Student: The starting design is an 88-residue helical minibinder, and its target is an mRNA interferase.

Target: MSKTIKQIPKRGEIWLVDYNYKPKKGKERDLEIESYIKKIRPSVVVSNDAQNEYDEEIIVVPLSSRGLEIIRPHELLIKKNKENGLDDDSKILFNRLRNIEKDTRLGDERIGVVSKEITKEVKEKLKLVLDLED

Starting binder: MSREERREALVDAYLDKMRRAAANFVPVPGEERQMRLDMKLLLKEARRKVRRDPDATPAEVDRLADRVAARAGELMRDGVRRLARRRQ

Computed backbone of the complex, before any changes:
Amino acid sequence: MSKTIKQIPKRGEIWLVDYNYKPKKGKERDLEIESYIKKIRPSVVVSNDAQNEYDEEIIVVPLSSRGLEIIRPHELLIKKNKENGLDDDSKILFNRLRNIEKDTRLGDERIGVVSKEITKEVKEKLKLVLDLED
Amino acid sequence: MSREERREALVDAYLDKMRRAAANFVPVPGEERQMRLDMKLLLKEARRKVRRDPDATPAEVDRLADRVAARAGELMRDGVRRLARRRQ
Repeated sequence: MSKTIKQIPKRGEIWLVDYNYKPKKGKERDLEIESYIKKIRPSVVVSNDAQNEYDEEIIVVPLSSRGLEIIRPHELLIKKNKENGLDDDSKILFNRLRNIEKDTRLGDERIGVVSKEITKEVKEKLKLVLDLED
Repeated sequence: MSREERREALVDAYLDKMRRAAANFVPVPGEERQMRLDMKLLLKEARRKVRRDPDATPAEVDRLADRVAARAGELMRDGVRRLARRRQ
């Protein structure tokens, strides 16, 4: 249902995000954007809910189902369950935090929500990666 | 468990995380940088968690931080030795 009312993303929700999308401006800018993540991936919304509702862009952190043998300090293991809607156990890649445009990259509805326990760990990982104080 | 025992267990958990991270170290230039990053992040995370304890004295924080930093240095030196052996 294109152009219908999209669900509004909220902090802690998991959504499919299209990292392959190419804006129709400037070839060189498009190539630069593509160098990191080139597919549709589940991602955790980490921006505040005022921004999530009213801004054109939100801040997300992508997930990967690969490389689960090694969880690095800026990564967080998240196991699939009914509430989060993940198809596979995954790790959250906090070094890949990114702003995205809702209208062009965000799916139409959330696929799930992370637990309160995961929400606390997300907060700690963001503090670690962004060097924030308590 | 006492608060002191909890702090020691926290530090021990981070020492174990560092040991496991070092075990995954492949001694090539890019992997050495990643290992250094991971050790620095683990040390930073451990320090933040110890400092949150309102009963931890500055001396306790320093002692625990020194233990973690010393272990990180040891693991890095072991990784460099593995890299040198591979270059033979």

How does it sit?

Tutor: Mostly along its second helix. Binder Gln34, Asp38, Leu41 and Leu42 meet the target loop from Arg72 to His74. Further along, binder Leu41, Lys44 and Glu45 surround target Leu128, while binder Arg48 and Arg52 reach acidic residues near the target's C-terminus. All structures and outcomes here are computed, and no affinity is measured.

Student: The first candidate is Ala21Ile/Asn24His/Arg71Lys. Of these binder residues, only Asn24 touches the target, at Ile70. Is this variant worse at binding?

Tutor: No, it is predicted to be far better, and becomes the parent sequence. Ile21 and His24 make no lasting contact, but Lys71 hydrogen-bonds to the backbone of target Ile71, and binder Leu75 settles against target Ile70 and Pro73. Engaging the third helix may help, though no single mutation can be credited.

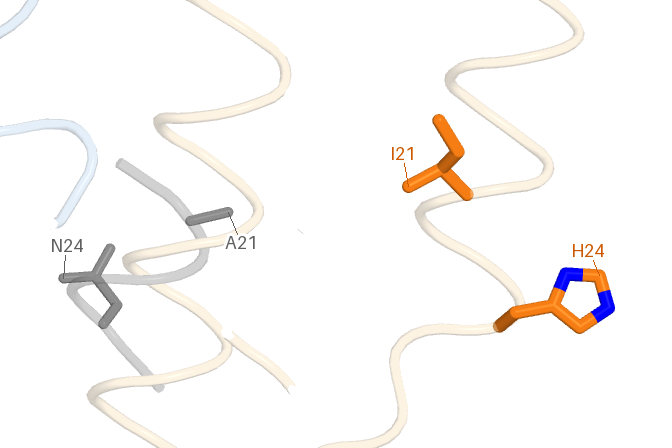
Asn24His and Ala21Ile, with the old binder laid onto the new pose, old side chains gray, new ones orange and no target residue (blue in the close-ups) near enough to draw. Each close-up shows one of several predicted models, with close polar atoms joined by dashes; the text counts only contacts that most of the models share.

Student: Take Arg20Ala/Arg48Met. Arg20 is free, while Arg48 forms salt bridges with target Glu124 and Asp134 and a hydrogen bond to Leu132's backbone. Does the binder become less sticky?

Tutor: No, about equally sticky in the prediction, so the parent stays. The pose shifts, Met48 lies against target Leu128 and Glu133, and Ala20 grazes target Ile70. Nonpolar contact may offset the lost polar bonds.

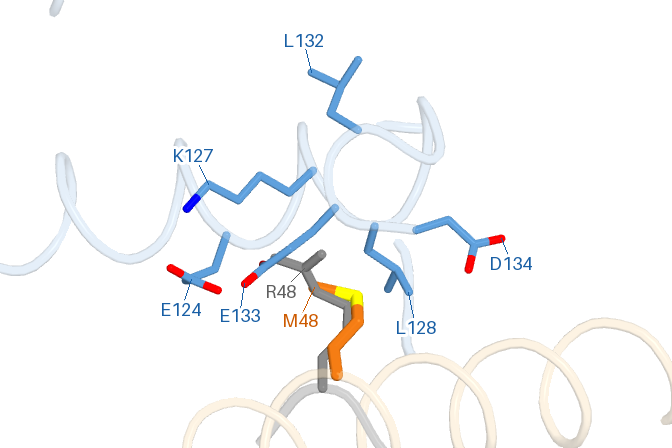
Arg48Met with target Glu124, Lys127, Leu128, Leu132, Glu133 and Asp134.

Student: In Leu41His/Glu45Trp/Arg52Lys, Leu41 touches target Pro73, His74 and Leu128, Glu45 pairs with target Lys125, and Arg52 with target Glu124. Is recognition compromised?

Tutor: Yes, severely, by prediction, and no reliable pose emerges. A polar ring at 41 and a bulky one at 45 could both disturb the fit around target Leu128.

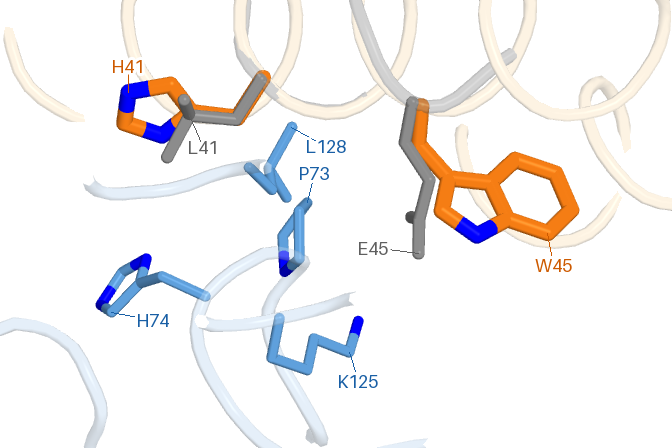
Glu45Trp and Leu41His laid onto the parent's pose, with target Pro73, His74, Lys125 and Leu128.

Student: Leu41Ile/Arg48Lys/Leu75Phe changes that same Leu41, the salt-bridging Arg48, and Leu75, which rests on target Ile70 and Pro73. Is binding worse?

Tutor: Yes, predicted binding is far worse, with no dependable placement. Each swap keeps its chemical class, so shape and reach may matter, but the culprit is unclear.

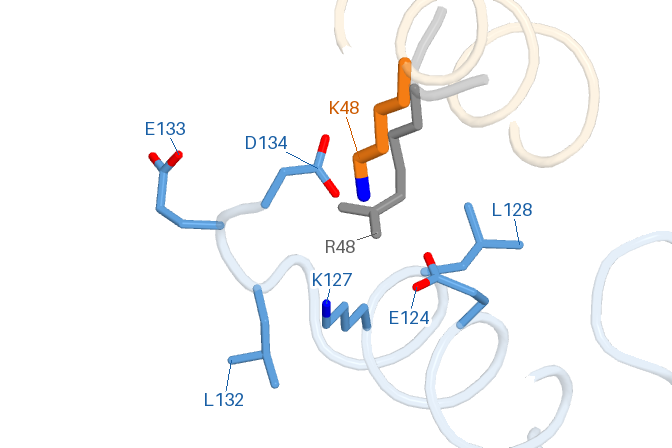
Arg48Lys laid onto the parent's pose, with target residues including Glu124, Lys127 and Asp134.

Student: Lys71Arg/Leu75Ile alters the binder's hydrogen bond to target Ile71 and its contact with target Ile70 and Pro73. Is it less sticky?

Tutor: Yes, much less in the model, which cannot place it with confidence. The starting design docks with Arg71, so I suspect isoleucine, whose early branching suits a helix less well.

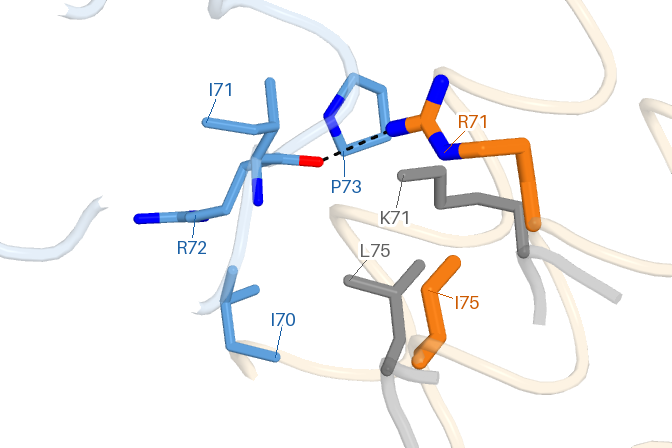
Leu75Ile and Lys71Arg with target Ile70, Ile71, Arg72 and Pro73.

Student: For Ala23Arg/Arg52Lys/Asp66Glu, only Arg52 is in contact, lying against target Glu124 and pairing with its charge. Does recognition suffer?

Tutor: Yes, it is predicted to decline. Lys52 keeps the salt bridge but loses the close packing, and the other new residues stay clear of the target. Arginine's broad, flat tip may fit better.

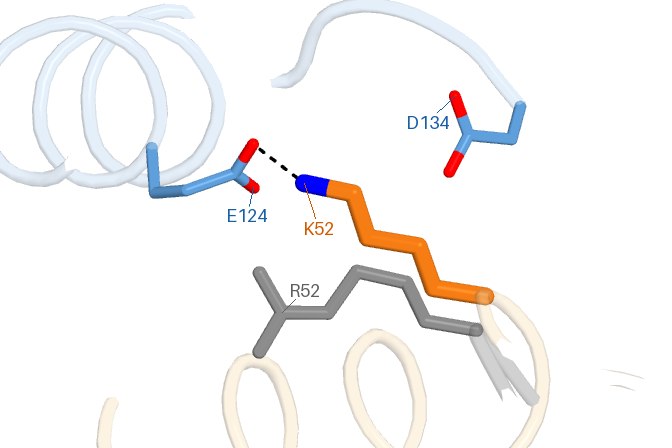
Arg52Lys with target Glu124 and Asp134.

Student: Consider Leu42Phe/Lys44Met/Lys71Arg. Leu42 grazes target Pro73, Lys44 touches target Leu128 and pairs with Asp131, and Lys71 holds the target backbone. Is this a worse binder?

Tutor: Yes, far worse as computed, without a credible pose. Methionine cannot form the salt bridge to target Asp131, which is one plausible cost.

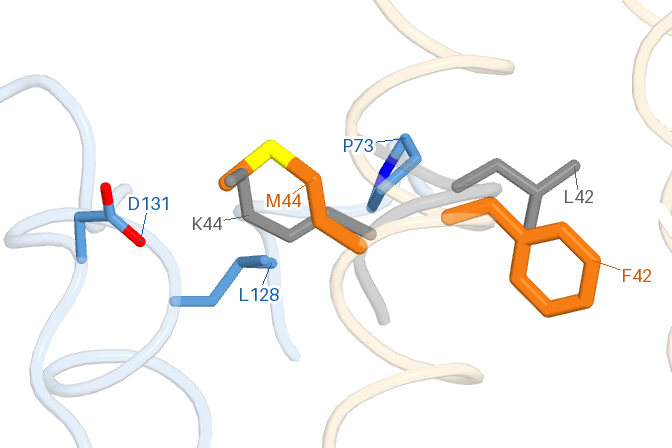
Lys44Met and Leu42Phe with target Pro73, Leu128 and Asp131.

Student: With Gln34Leu/Leu37Tyr/Leu42Tyr, Gln34 lies against target Arg72, Leu37 is free and Leu42 skims target Pro73. Does stickiness fall?

Tutor: Yes, predicted stickiness falls sharply, and no pose is trustworthy. Leucine offers target Arg72 no polar partner, and the tyrosines may crowd the interface.

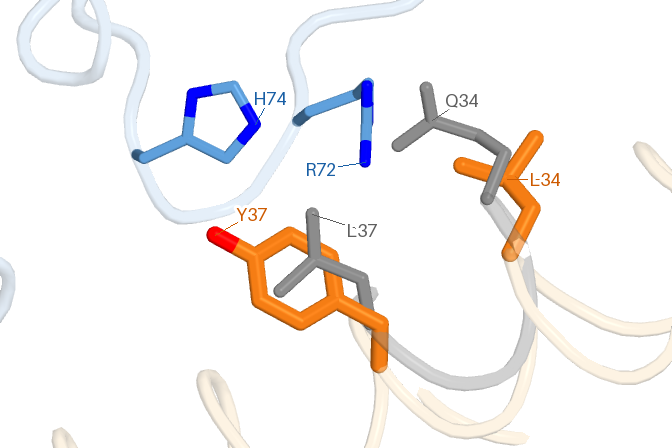
Gln34Leu and Leu37Tyr with target Arg72 and His74.

Student: Gln34Ile/Glu74Gln changes that Arg72 neighbor again, plus binder Glu74, which brushes target Ile70. Is recognition compromised?

Tutor: Yes, the prediction is worse. Ile34 hardly reaches target Arg72, Gln74 makes no contact, and binder Asp78 loses a salt bridge to that arginine. A new bridge from binder Arg85 to target Glu69 apparently does not compensate.

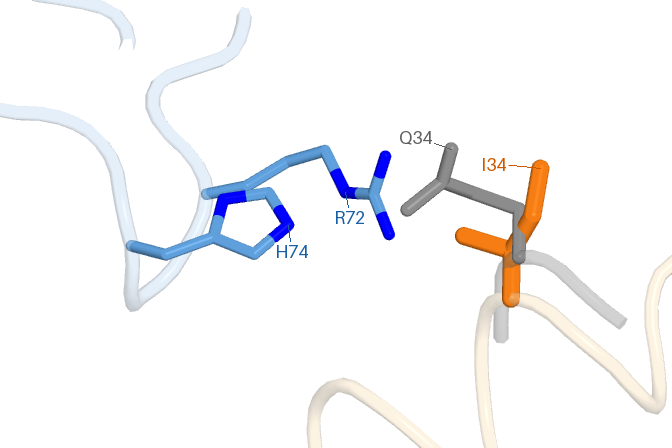
Gln34Ile with target Arg72 and His74.

Student: In Arg20Ala/Glu31Arg/Arg48Met, Arg20 and the loop residue Glu31 are free, while Arg48 pairs with target Glu124 and Asp134. Is binding worse?

Tutor: No, it is predicted to be better, and this becomes the parent sequence. The pose shifts: Met48 meets target Leu128, binder Ile21 and His24 reach target Ile70, and binder Lys71 and Leu75 let go of target Ile71 and Ile70, respectively. Only Glu31Arg separates this from the earlier tie, yet Arg31 makes no steady contact, so its benefit seems indirect.

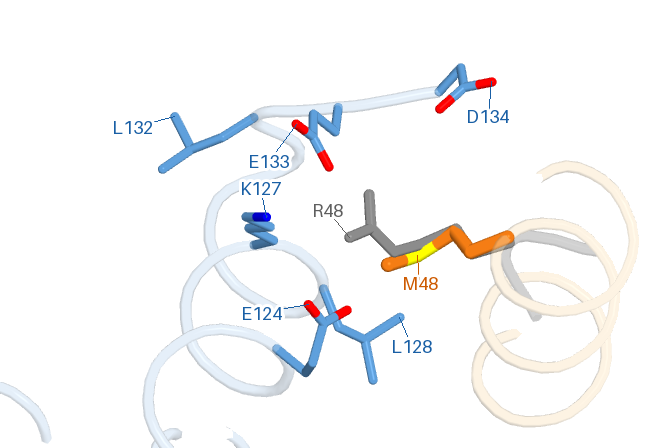
Arg48Met with target residues including Glu124, Leu128 and Asp134.

Student: What of Asp38Glu/Glu45Asp? Asp38 forms a salt bridge with target Arg72, and Glu45 with target Lys125. Is the binder less sticky?

Tutor: Yes, much less, according to the model. Glu38 keeps its bridge, but the shorter Asp45 loses its own, and binder Ile21 slips from target Ile70 and Arg72 to Pro73. Length seems to matter even when charge is preserved.

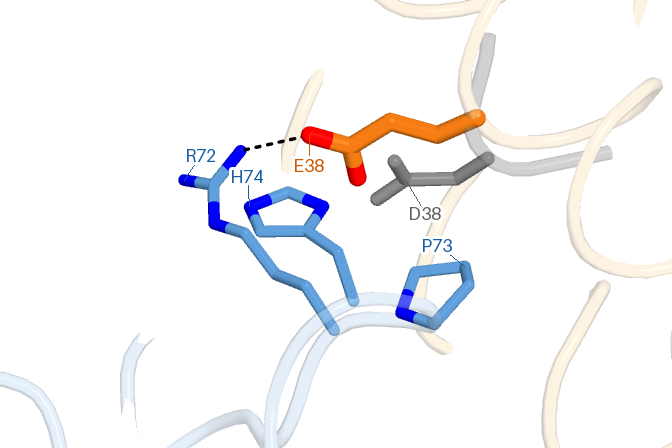
Asp38Glu with target Arg72, Pro73 and His74.

Student: In Phe25Ile/Leu41Gln/Arg52Asn, Phe25 rests on target Arg72, Leu41 on target Pro73 and Leu128, and Arg52 pairs with target Glu124 and Glu133. Does recognition suffer?

Tutor: Yes, predicted recognition drops greatly, leaving no reliable pose. Losing an aromatic face, a central hydrophobic residue and a positive charge together probably weakens the whole interface.

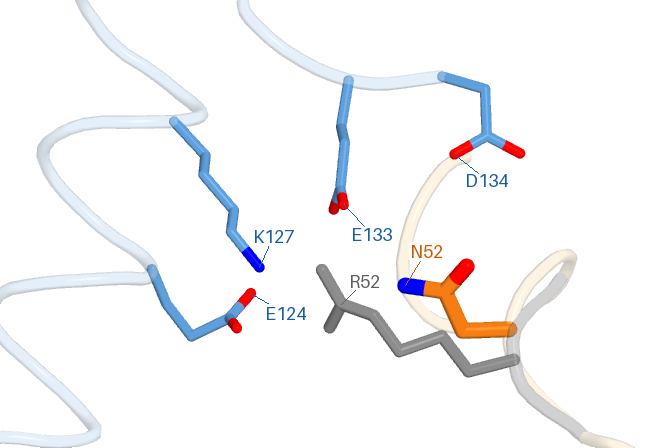
Arg52Asn laid onto the parent's pose, with target Glu124, Lys127, Glu133 and Asp134.

Student: Take Ile21Trp/Glu45Gln/Arg51Glu. Ile21 touches target Ile70 and Arg72, Glu45 pairs with target Lys125, and Arg51 is free. Does it bind worse?

Tutor: Yes, far worse by prediction, with no convincing placement. Tryptophan may be too large beside the target loop, and glutamine lacks the charge for target Lys125.

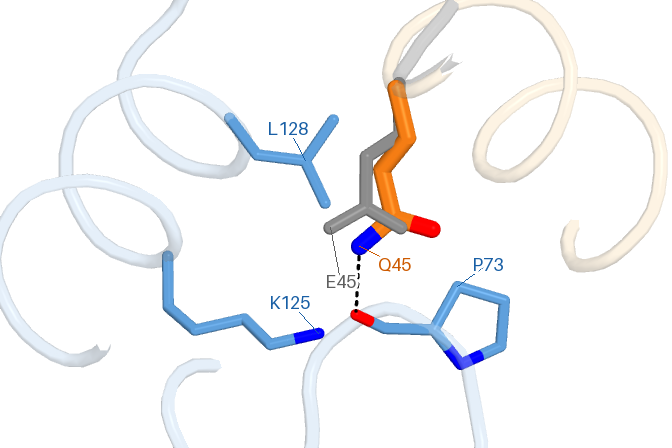
Glu45Gln with target Pro73, Lys125 and Leu128.

Student: With Arg3Pro/Gln34Asp, Arg3 has no target contact and Gln34 lies against target Arg72. Is the binder less sticky?

Tutor: No, it is predicted to be stickier, and becomes the parent sequence. Asp34 keeps the contact and adds a salt bridge to target Arg72, although binder Arg31 now brings a like charge nearby. Pro3 touches nothing on the target, so the bridge is the likelier cause, though it is not tested alone.

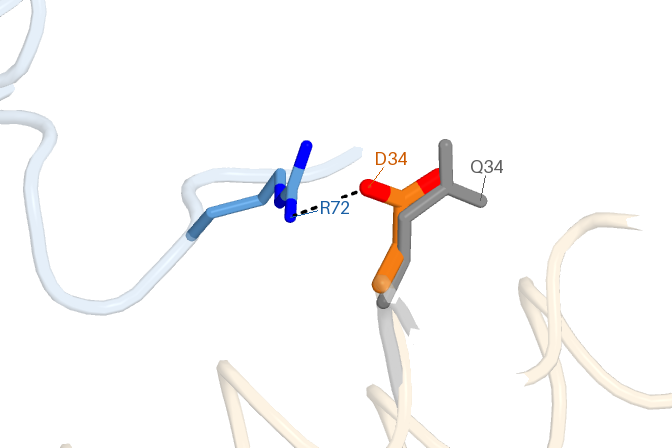
Gln34Asp with target Arg72.

Student: His24Asn/Asp34Gln restores starting residues where His24 touches target Ile70 and Asp34 pairs with target Arg72. Is recognition compromised?

Tutor: Yes, heavily, in the prediction. Both still touch their partners, but the salt bridge goes, and binder Ile21 and Phe25 lose their hold on the target loop. Gln34 is present in earlier parents, so Asn24 may share the blame.

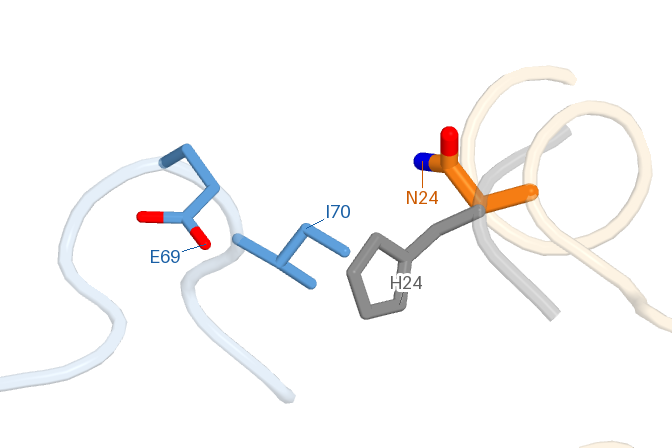
His24Asn with target Glu69 and Ile70.

Student: In Arg31Phe/Leu42Met/Met48Phe, Arg31 is near target Arg72, Leu42 touches target Pro73, and Met48 target Leu128 and Glu133. Is binding worse?

Tutor: Yes, computed binding is far worse. Phe31 makes no contact, Met42 only skims target Pro73, and Phe48 loses target Leu128. Binder Ile21 and His24 leave target Ile70 as the third helix returns there. Flexible methionine may suit position 48 better than a rigid ring.

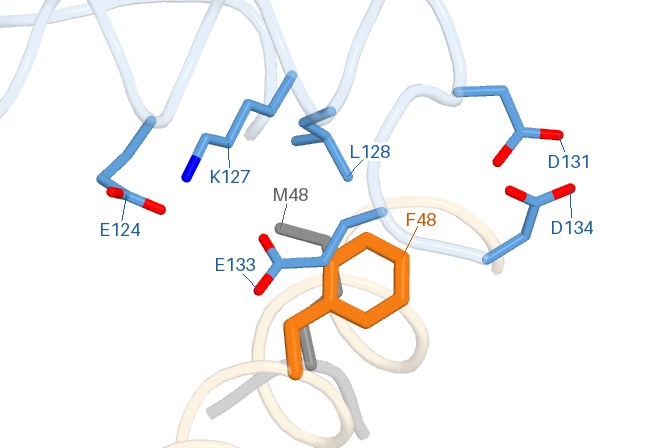
Met48Phe with target residues including Leu128, Asp131 and Glu133.

Student: For Phe25Tyr/Asp34Val/Arg52Tyr, Phe25 and Asp34 engage target Arg72, while Arg52 pairs with target Glu124 and Glu133. Does stickiness fall?

Tutor: Yes, steeply, as modelled. All the new side chains make only glancing contact. Losing salt bridges at both ends of the second helix is a likely reason.

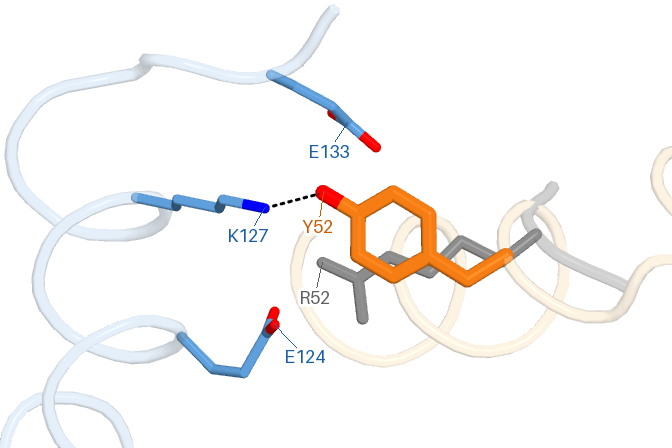
Arg52Tyr with target Glu124, Lys127 and Glu133.

Student: Asp34Glu/Lys44Tyr/Glu45Arg changes residues paired with target Arg72, Asp131 and Lys125, respectively. Does recognition suffer?

Tutor: Yes, it is predicted to suffer greatly, and no dependable pose is found. Tyr44 gives up the charge facing target Asp131, and Arg45 could repel target Lys125.

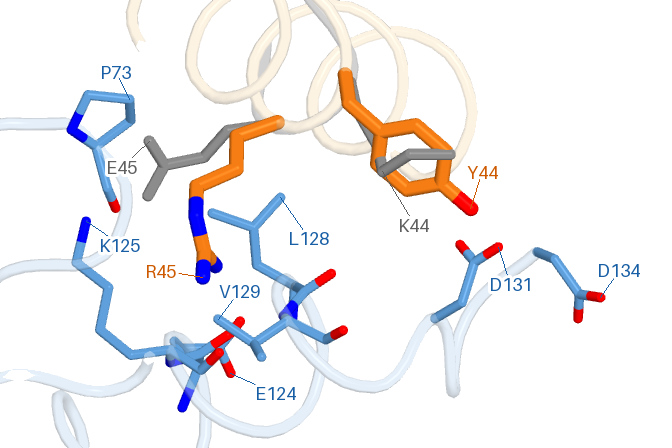
Lys44Tyr and Glu45Arg laid onto the parent's pose, with target residues including Lys125, Leu128 and Asp131.

Student: Which design is best overall?

Tutor: The one carrying Arg3Pro/Arg20Ala/Ala21Ile/Asn24His/Glu31Arg/Gln34Asp/Arg48Met/Arg71Lys. It is predicted to bind far better than the start, with a confidently modelled interface.

Final binder: MSPEERREALVDAYLDKMRAIAAHFVPVPGRERDMRLDMKLLLKEARMKVRRDPDATPAEVDRLADRVAAKAGELMRDGVRRLARRRQ

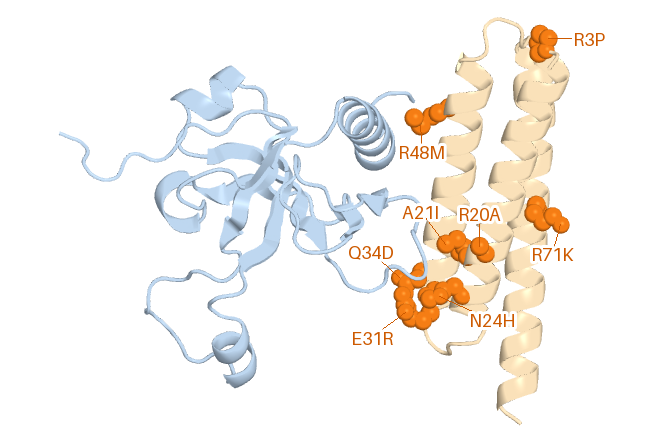
The final complex, with the target pale blue, the binder pale orange and side chains that differ from the start as orange spheres.

Student: What does this target want from a binder?

Tutor: The predictions favor a hydrophobic center flanked by matched charges. Binder Leu41 and Leu42 cover target Pro73, and Leu41 and Met48 meet target Leu128. At the target loop, binder Ile21 and His24 rest on Ile70, while Phe25, Asp34 and Asp38 surround Arg72. Along the second helix, the favored pairs are binder Lys44 with target Asp131, binder Glu45 with target Lys125, and binder Arg52 with target Glu124 and Glu133.

They disfavor polar residues at binder position 41, hydrophobic ones at 34, aromatic rings at 42, 44, 45 and 48, and removing or shortening the charged partners. Since these mutations come in groups, each warning is an inference about a position's likely needs.